# Fitting a nanobody to the helical face of a mosquito CARD protein

The surface this nanobody covers is built from helices, with hydrophobic side chains lying among charged and polar ones. It belongs to a CARD domain-containing protein from Culicinae mosquitoes. Every structure and outcome here is a computed view of the interface, and none is a laboratory measurement.

Target sequence: MADEVEEVYALLSRHRLTIIRELDQTNLIQILVKNSVINVEDEEQINSEVELEKRCDQLIEVVAKDGFEKFKQFCYAIETECSQLISDLINDKLSQSNEDSKEDTTALITDDYSMENGRTA

Starting nanobody: QVQLQESGGGLVQAGGSLRLSCAASGSISSFDYMGWYRQAPGKQRELLASISSRGNTNYADSVKDRFTISRDNAKNTVYLQINSLKPEDTAVYYCNSLQFGSSDGFQFYWGQGTQVTVSS

Predicted structure:
Amino acid sequence: MADEVEEVYALLSRHRLTIIRELDQTNLIQILVKNSVINVEDEEQINSEVELEKRCDQLIEVVAKDGFEKFKQFCYAIETECSQLISDLINDKLSQSNEDSKEDTTALITDDYSMENGRTA
Amino acid sequence: QVQLQESGGGLVQAGGSLRLSCAASGSISSFDYMGWYRQAPGKQRELLASISSRGNTNYADSVKDRFTISRDNAKNTVYLQINSLKPEDTAVYYCNSLQFGSSDGFQFYWGQGTQVTVSS
């Protein structure tokens, strides 16, 4: 959905400097291709940019465009070789959750309320 | 209805060890990441360790030689072994979980916390 694309894009953009370092210091793009997070066309698009900052912008766009499912694949692909980036991303989201959920942390609200309409009062 | 409950905290002498447990009311294999954080009074909550649904672990540099995260899917429990404790490790320790939702974004669950106090 468009909202999830914006959320992933914003999250990745907040960690642009870490992504640039990983592009420079690891085989980040190759890792993503190997794990089928991005395809060969995406790889070519990203690598057509000479500047690391522009490669980073392209990578963020490619990962964010398919929303949370692609972002999940991205995280799993990099979790062993780009561990600092994974830590930064997870910590960012959890810090935002803490701010957003200050009213109640006992609410494991994701339990099924019977959205199947199976209950009567 | 997923709830996380920490246990295993307490008072311990410096140099000692504790094993913290985080029991979940549902299957932990459905969470993409589970982790341990701590928060000392007046400080920000800091990530100590995380473990993915695939078993891959990550640690903060400050604790990587002393802390070990592990999981037991059959017991729906994640553990944090904390060794060589120092007074600076005194804090409330929280477990949490993260699941990537298909429609609601990221879903987070936090436990209530367990106090760890390290005396010199």

Residues are numbered sequentially along each chain, without an antibody numbering scheme. Each trial makes replacements in the reference, meaning the best nanobody so far.

## F108->A

What is the net effect on binding of F108->A? A large predicted gain. In CDR3, the phenylalanine lies against the target's K93, L94 and S97, whereas alanine only grazes L94 and S97.

The nanobody settles into a new position, where its framework Y37 hydrogen-bonds to the target's N91 and its L98 reaches the target's K93. The bulky ring may have been preventing that fit. A108 joins the reference.

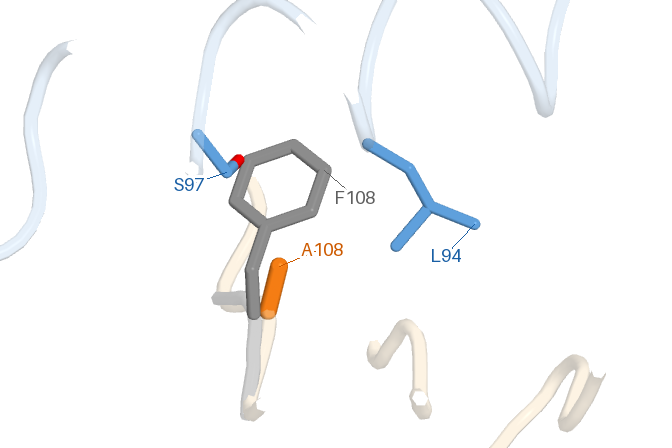
F108->A beside the target's L94 and S97, with the old binder laid onto the new pose, the old side chain gray, the new one orange and target residues blue. The close-ups each come from a single predicted structure, whose polar contacts are dashed; only those that persist from model to model count as bonds in the text.

## L98->V

How does binding shift, if at all, with L98->V? It shifts upward in the prediction. This CDR3 residue trades contact with the target's I90 for L94, while keeping K93.

Nearby, the binder's F100 leaves the target's K72 and picks up L89, I90 and K93. A side chain that branches close to the backbone may let the loop pack more comfortably. V98 is carried forward.

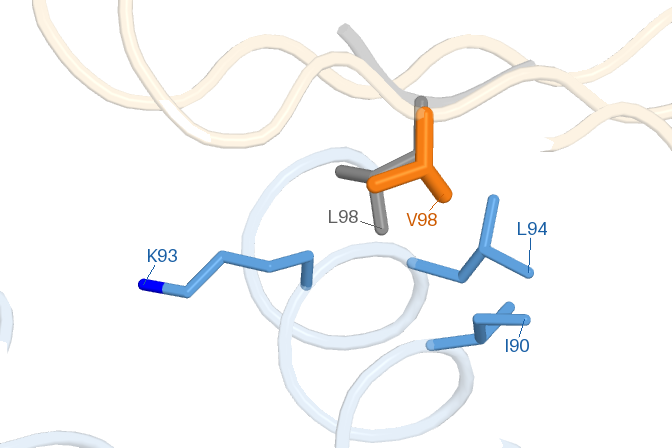
L98->V with the target's I90, K93 and L94.

## R54->Y + G101->Y + F106->L

Would ordering R54->Y + G101->Y + F106->L give a better binder? No, a much worse one is predicted. In CDR2, Y54 still rests on the target's Y76 but lacks arginine's hydrogen bond to its backbone. In CDR3, Y101 loses glycine's backbone bond to the target's K72 and only brushes F68.

The binder's F106 spans the target's E7, L11, F68, F71 and K93, of which leucine retains just K93. The pose moves too. Any of these replacements could be responsible, and none is kept.

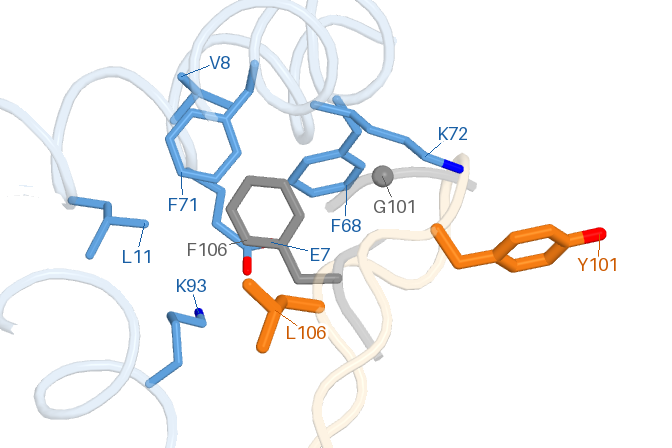
F106->L and G101->Y near the target's E7, L11, F68, F71, K72 and K93.

## S50->I + N58->L + F100->I

Is S50->I + N58->L + F100->I a good idea or a bad one? A good idea, as computed affinity rises. In CDR2, I50 reaches the target's I90, where serine makes no lasting contact. L58 exchanges a hydrogen bond to the backbone of the target's E79 for packing on S83 and I86.

In CDR3, I100 keeps the target's F71 and C75, gives up L89, I90 and K93, and gains F68 and K72, with a backbone hydrogen bond to the latter. Better hydrophobic fit is a plausible cause, though the credit cannot be divided. All three enter the reference.

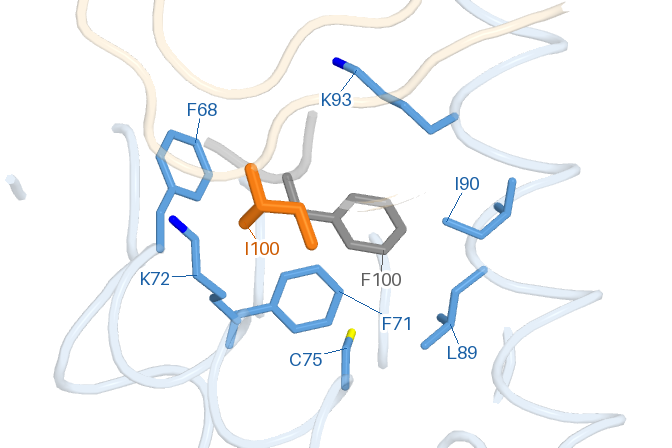
F100->I among the target's F68, F71, K72, C75, L89, I90 and K93.

## I100->D

Does I100->D leave binding better or worse? Far worse, by prediction. Aspartate forms a salt bridge with the target's K72, but abandons isoleucine's contacts with F68, F71 and C75 and sits near the like-charged E69.

As the pose changes, the binder's D32 loses its own salt bridge to that lysine. The new charge seems merely to replace an existing pairing while sacrificing hydrophobic packing. I100 stays.

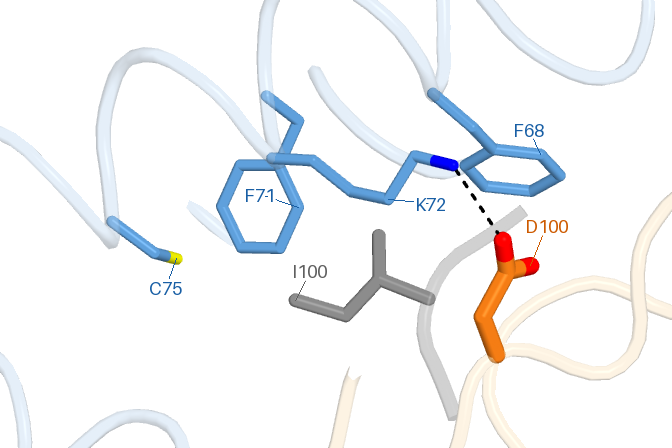
I100->D with the target's F68, F71, K72 and C75.

## Y33->H

What does Y33->H do to binding overall? It brings a large predicted loss. This CDR1 tyrosine nestles against the target's C75, Y76, I86 and I90, hydrogen-bonding to E79 and the backbone of C75.

Histidine holds on to I90 alone. Its smaller ring probably cannot cover the patch or reach those polar partners, so the reference keeps Y33.

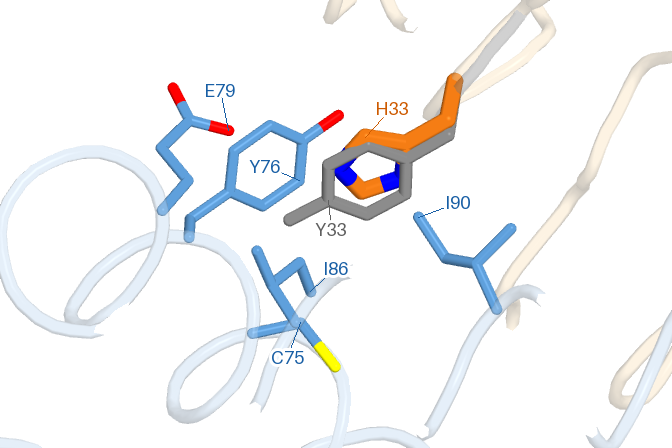
Y33->H with the target's C75, Y76, E79, I86 and I90.

## F106->R

Which way does binding move with F106->R? Downward, in the model. The CDR3 ring leaves its site among the target's E7, L11, F68, F71 and K93, and the arginine replacing it scarcely meets S97.

The nanobody shifts, and its I100 and W110 lose hydrogen bonds to the target. A charged side chain is likely a poor match for this largely nonpolar site. F106 remains.

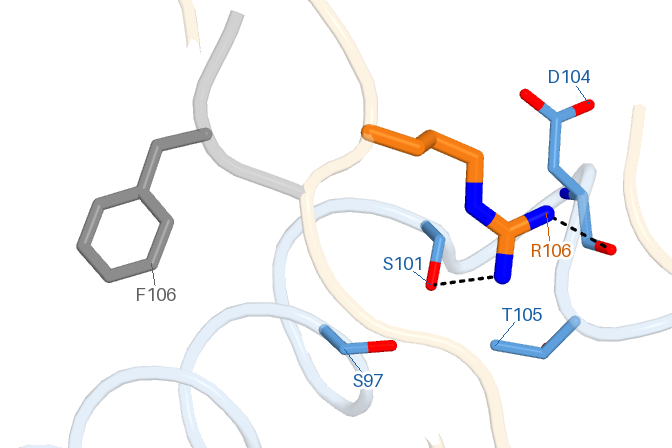
F106->R with the target's S97, S101, D104 and T105, the old binder laid onto the new pose.

## Y33->V

Would Y33->V make a better binder than the reference? No, the prediction is a far weaker one. Like histidine, valine touches only the target's I90.

In the altered pose, the binder's F31 moves onto the target's K72 and C75, while its D32 loses its hold on K72 and Y76. Hydrophobic character without tyrosine's reach appears insufficient, and the replacement is dropped.

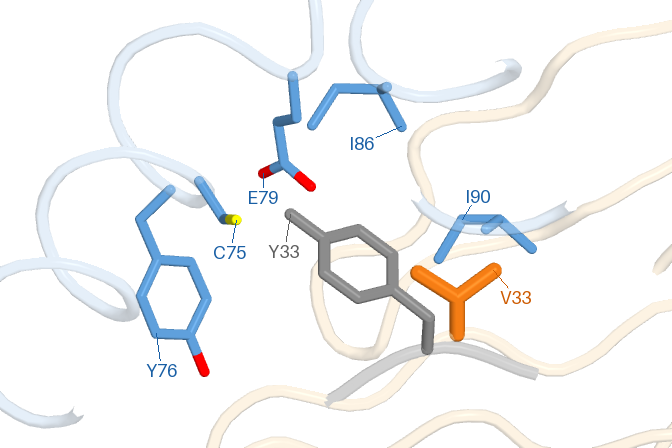
Y33->V with the target's C75, Y76, E79, I86 and I90.

## L58->N

Is L58->N good or bad for binding? Neither, really: modelled binding holds steady. Leucine packs against the target's S83 and I86, while the restored asparagine hydrogen-bonds to S83, Q84 and S87.

The pose adjusts, giving the binder's R54 a salt bridge to the target's E79 but costing its Y33 the bonds to C75 and E79. These exchanges seem to balance, suggesting leucine was not essential to the earlier combined gain. The reference retains L58.

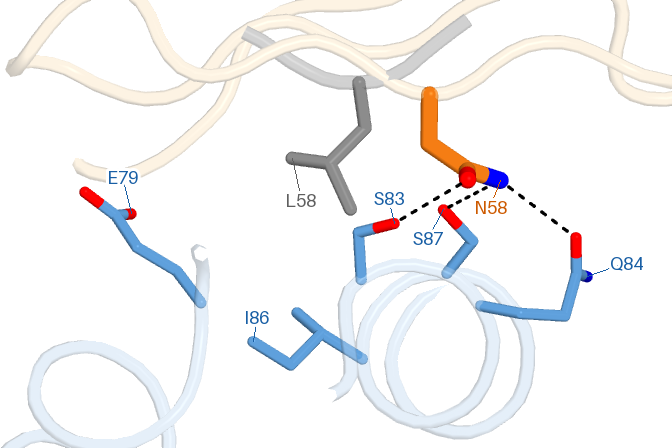
L58->N with the target's E79, S83, Q84, I86 and S87.

## Y33->W + S52->G + R54->K

Is binding better or worse with Y33->W + S52->G + R54->K? It is predicted to be much worse. Tryptophan covers the same target residues as tyrosine, but without its hydrogen bonds. In CDR2, G52 lacks serine's bond to the target's E79, and K54 loses arginine's hold on Y76.

The pose also drifts. Removing so much polar anchoring together may explain the drop, but no single replacement can be blamed. All are discarded.

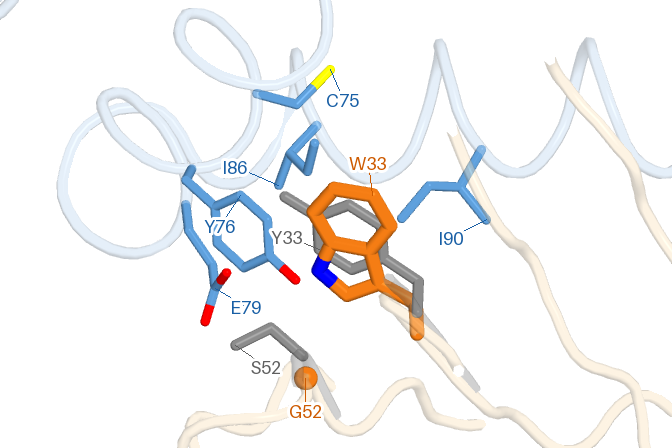
Y33->W and S52->G with the target's C75, Y76, E79, I86 and I90.

## A108->W

What is the net result of A108->W? A loss in predicted binding. The reference alanine now sits against the target's K93 and L94, with a backbone hydrogen bond to S97. Tryptophan loses that bond but spreads across I90, N91, K93, L94 and S97.

The nanobody is displaced, and its D32, Y33 and F106 each lose contact somewhere. As with phenylalanine, bulk here seems to spoil the fit elsewhere. A108 stays.

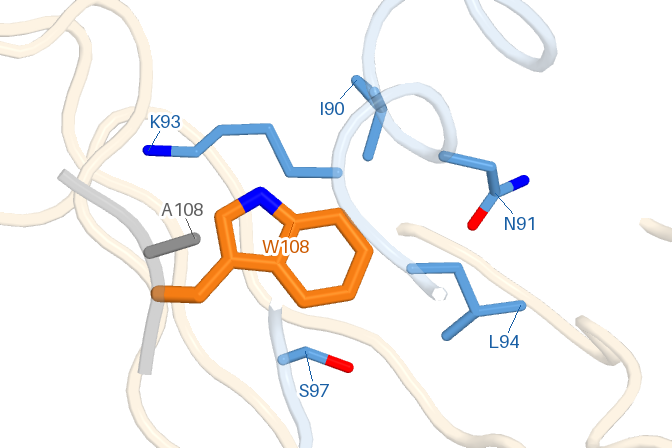
A108->W with the target's I90, N91, K93, L94 and S97.

## R54->S

Does R54->S shift binding? Yes, it is expected to fall. Arginine lies along the target's Y76 and hydrogen-bonds to its backbone, while serine only skims E79.

The pose moves, and the binder's Y33 loses its bond to the target's C75. Serine is probably too short to steady this edge of CDR2, so R54 is retained.

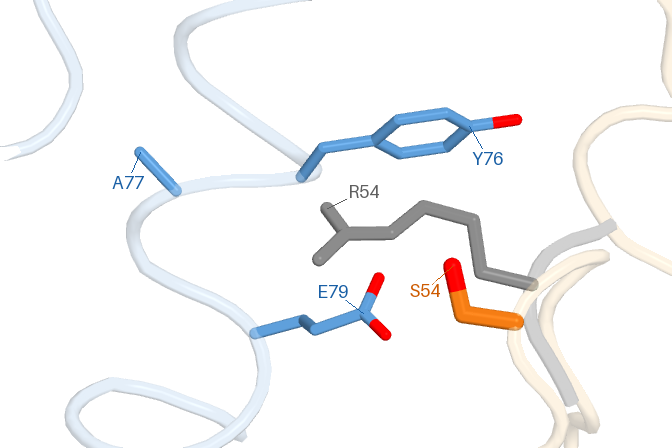
R54->S with the target's Y76, A77 and E79.

## N56->V

Would N56->V be an upgrade? No, it gives an equivalent binder in the prediction. This CDR2 asparagine hydrogen-bonds to the target's E79 and touches T80, whereas valine simply rests against E79.

The binder's R54 gains a salt bridge with that glutamate, which may compensate. The reference keeps N56.

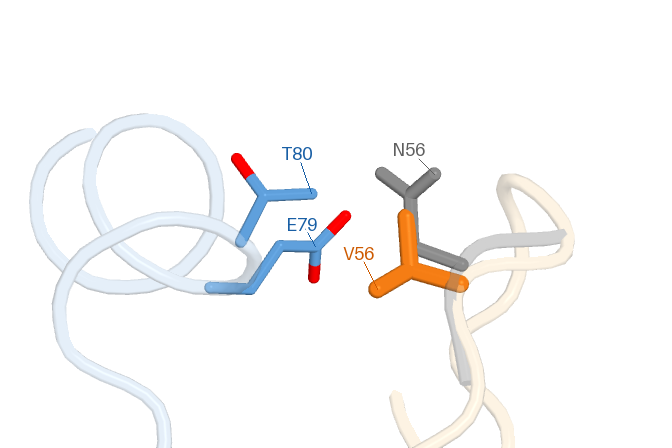
N56->V with the target's E79 and T80.

## D32->N + S52->Y + L58->F

Good idea or bad, D32->N + S52->Y + L58->F? Bad, with a steep drop in computed binding. In CDR1, N32 loses aspartate's salt bridge to the target's K72 and hydrogen bond to Y76. Y52 swaps serine's bond to the target's E79 for packing on E79, I86 and I90, while F58 leaves S83 and I86 and barely reaches S87.

In the shifted pose, the binder's Y33 comes away from the target's C75 and Y76. Lost charge, crowding or both could be at work. None of these is adopted.

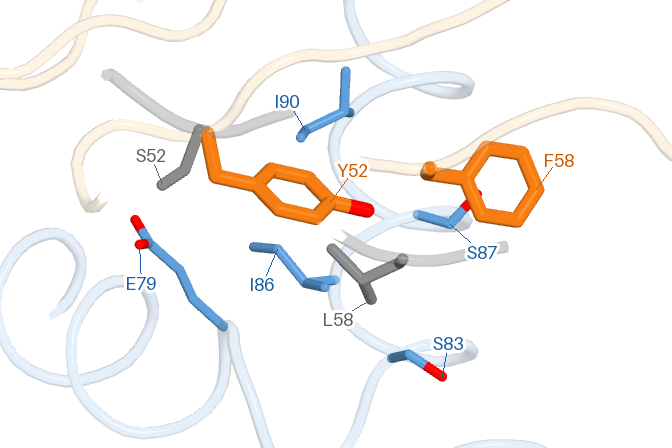
S52->Y and L58->F with the target's E79, S83, I86, S87 and I90.

## V98->I

Does V98->I leave binding better or worse? Neither, as predicted binding looks about equal. The reference valine touches the target's I90 and L94, and isoleucine touches K93 and L94.

Both branch near the backbone, which may be why they serve equally well. V98 stays.

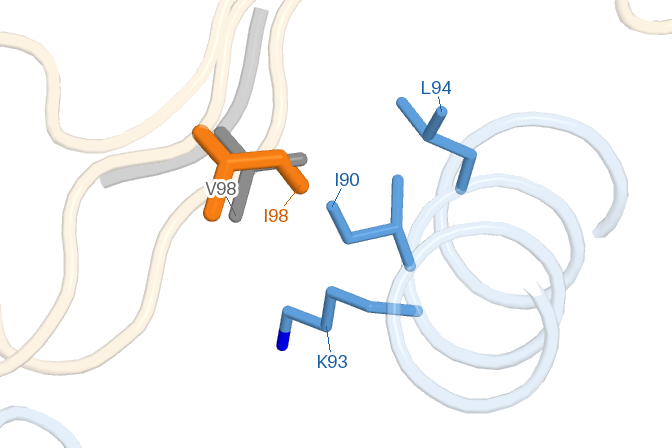
V98->I with the target's I90, K93 and L94.

## What this target wants from a binder

The best design carries S50->I + N58->L + L98->V + F100->I + F108->A. Its interface is confidently modelled, and it is predicted to bind far better than the starting nanobody.

Final nanobody: QVQLQESGGGLVQAGGSLRLSCAASGSISSFDYMGWYRQAPGKQRELLAIISSRGNTLYADSVKDRFTISRDNAKNTVYLQINSLKPEDTAVYYCNSVQIGSSDGFQAYWGQGTQVTVSS

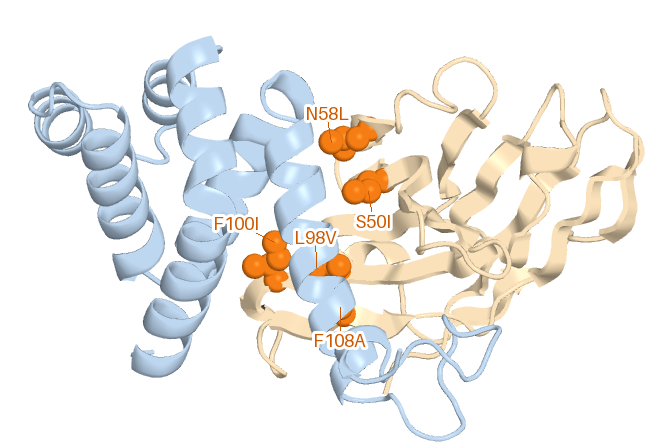
The whole final complex, with the target pale blue, the binder pale orange and side chains that differ from the start as orange spheres.

The predictions favor tyrosine at binder position 33, spanning the target's C75, Y76, E79, I86 and I90. They also favor hydrophobic side chains, I100 and F106, against the target's F68 and F71. Valine or isoleucine suits position 98, and a small alanine suits 108, beside the target's L94.

Around this core, the binder's R54 holds the target's Y76. The binder's D32 and S52 pair with the target's K72 and E79, and its I50 covers I90, though none of these is tested alone. Positions 56 and 58 accept either asparagine or the aliphatic residue tried there.

The changes to avoid, on these predictions, are smaller side chains at 33, a short one at 54, aspartate at 100, arginine at 106 and large rings at 108.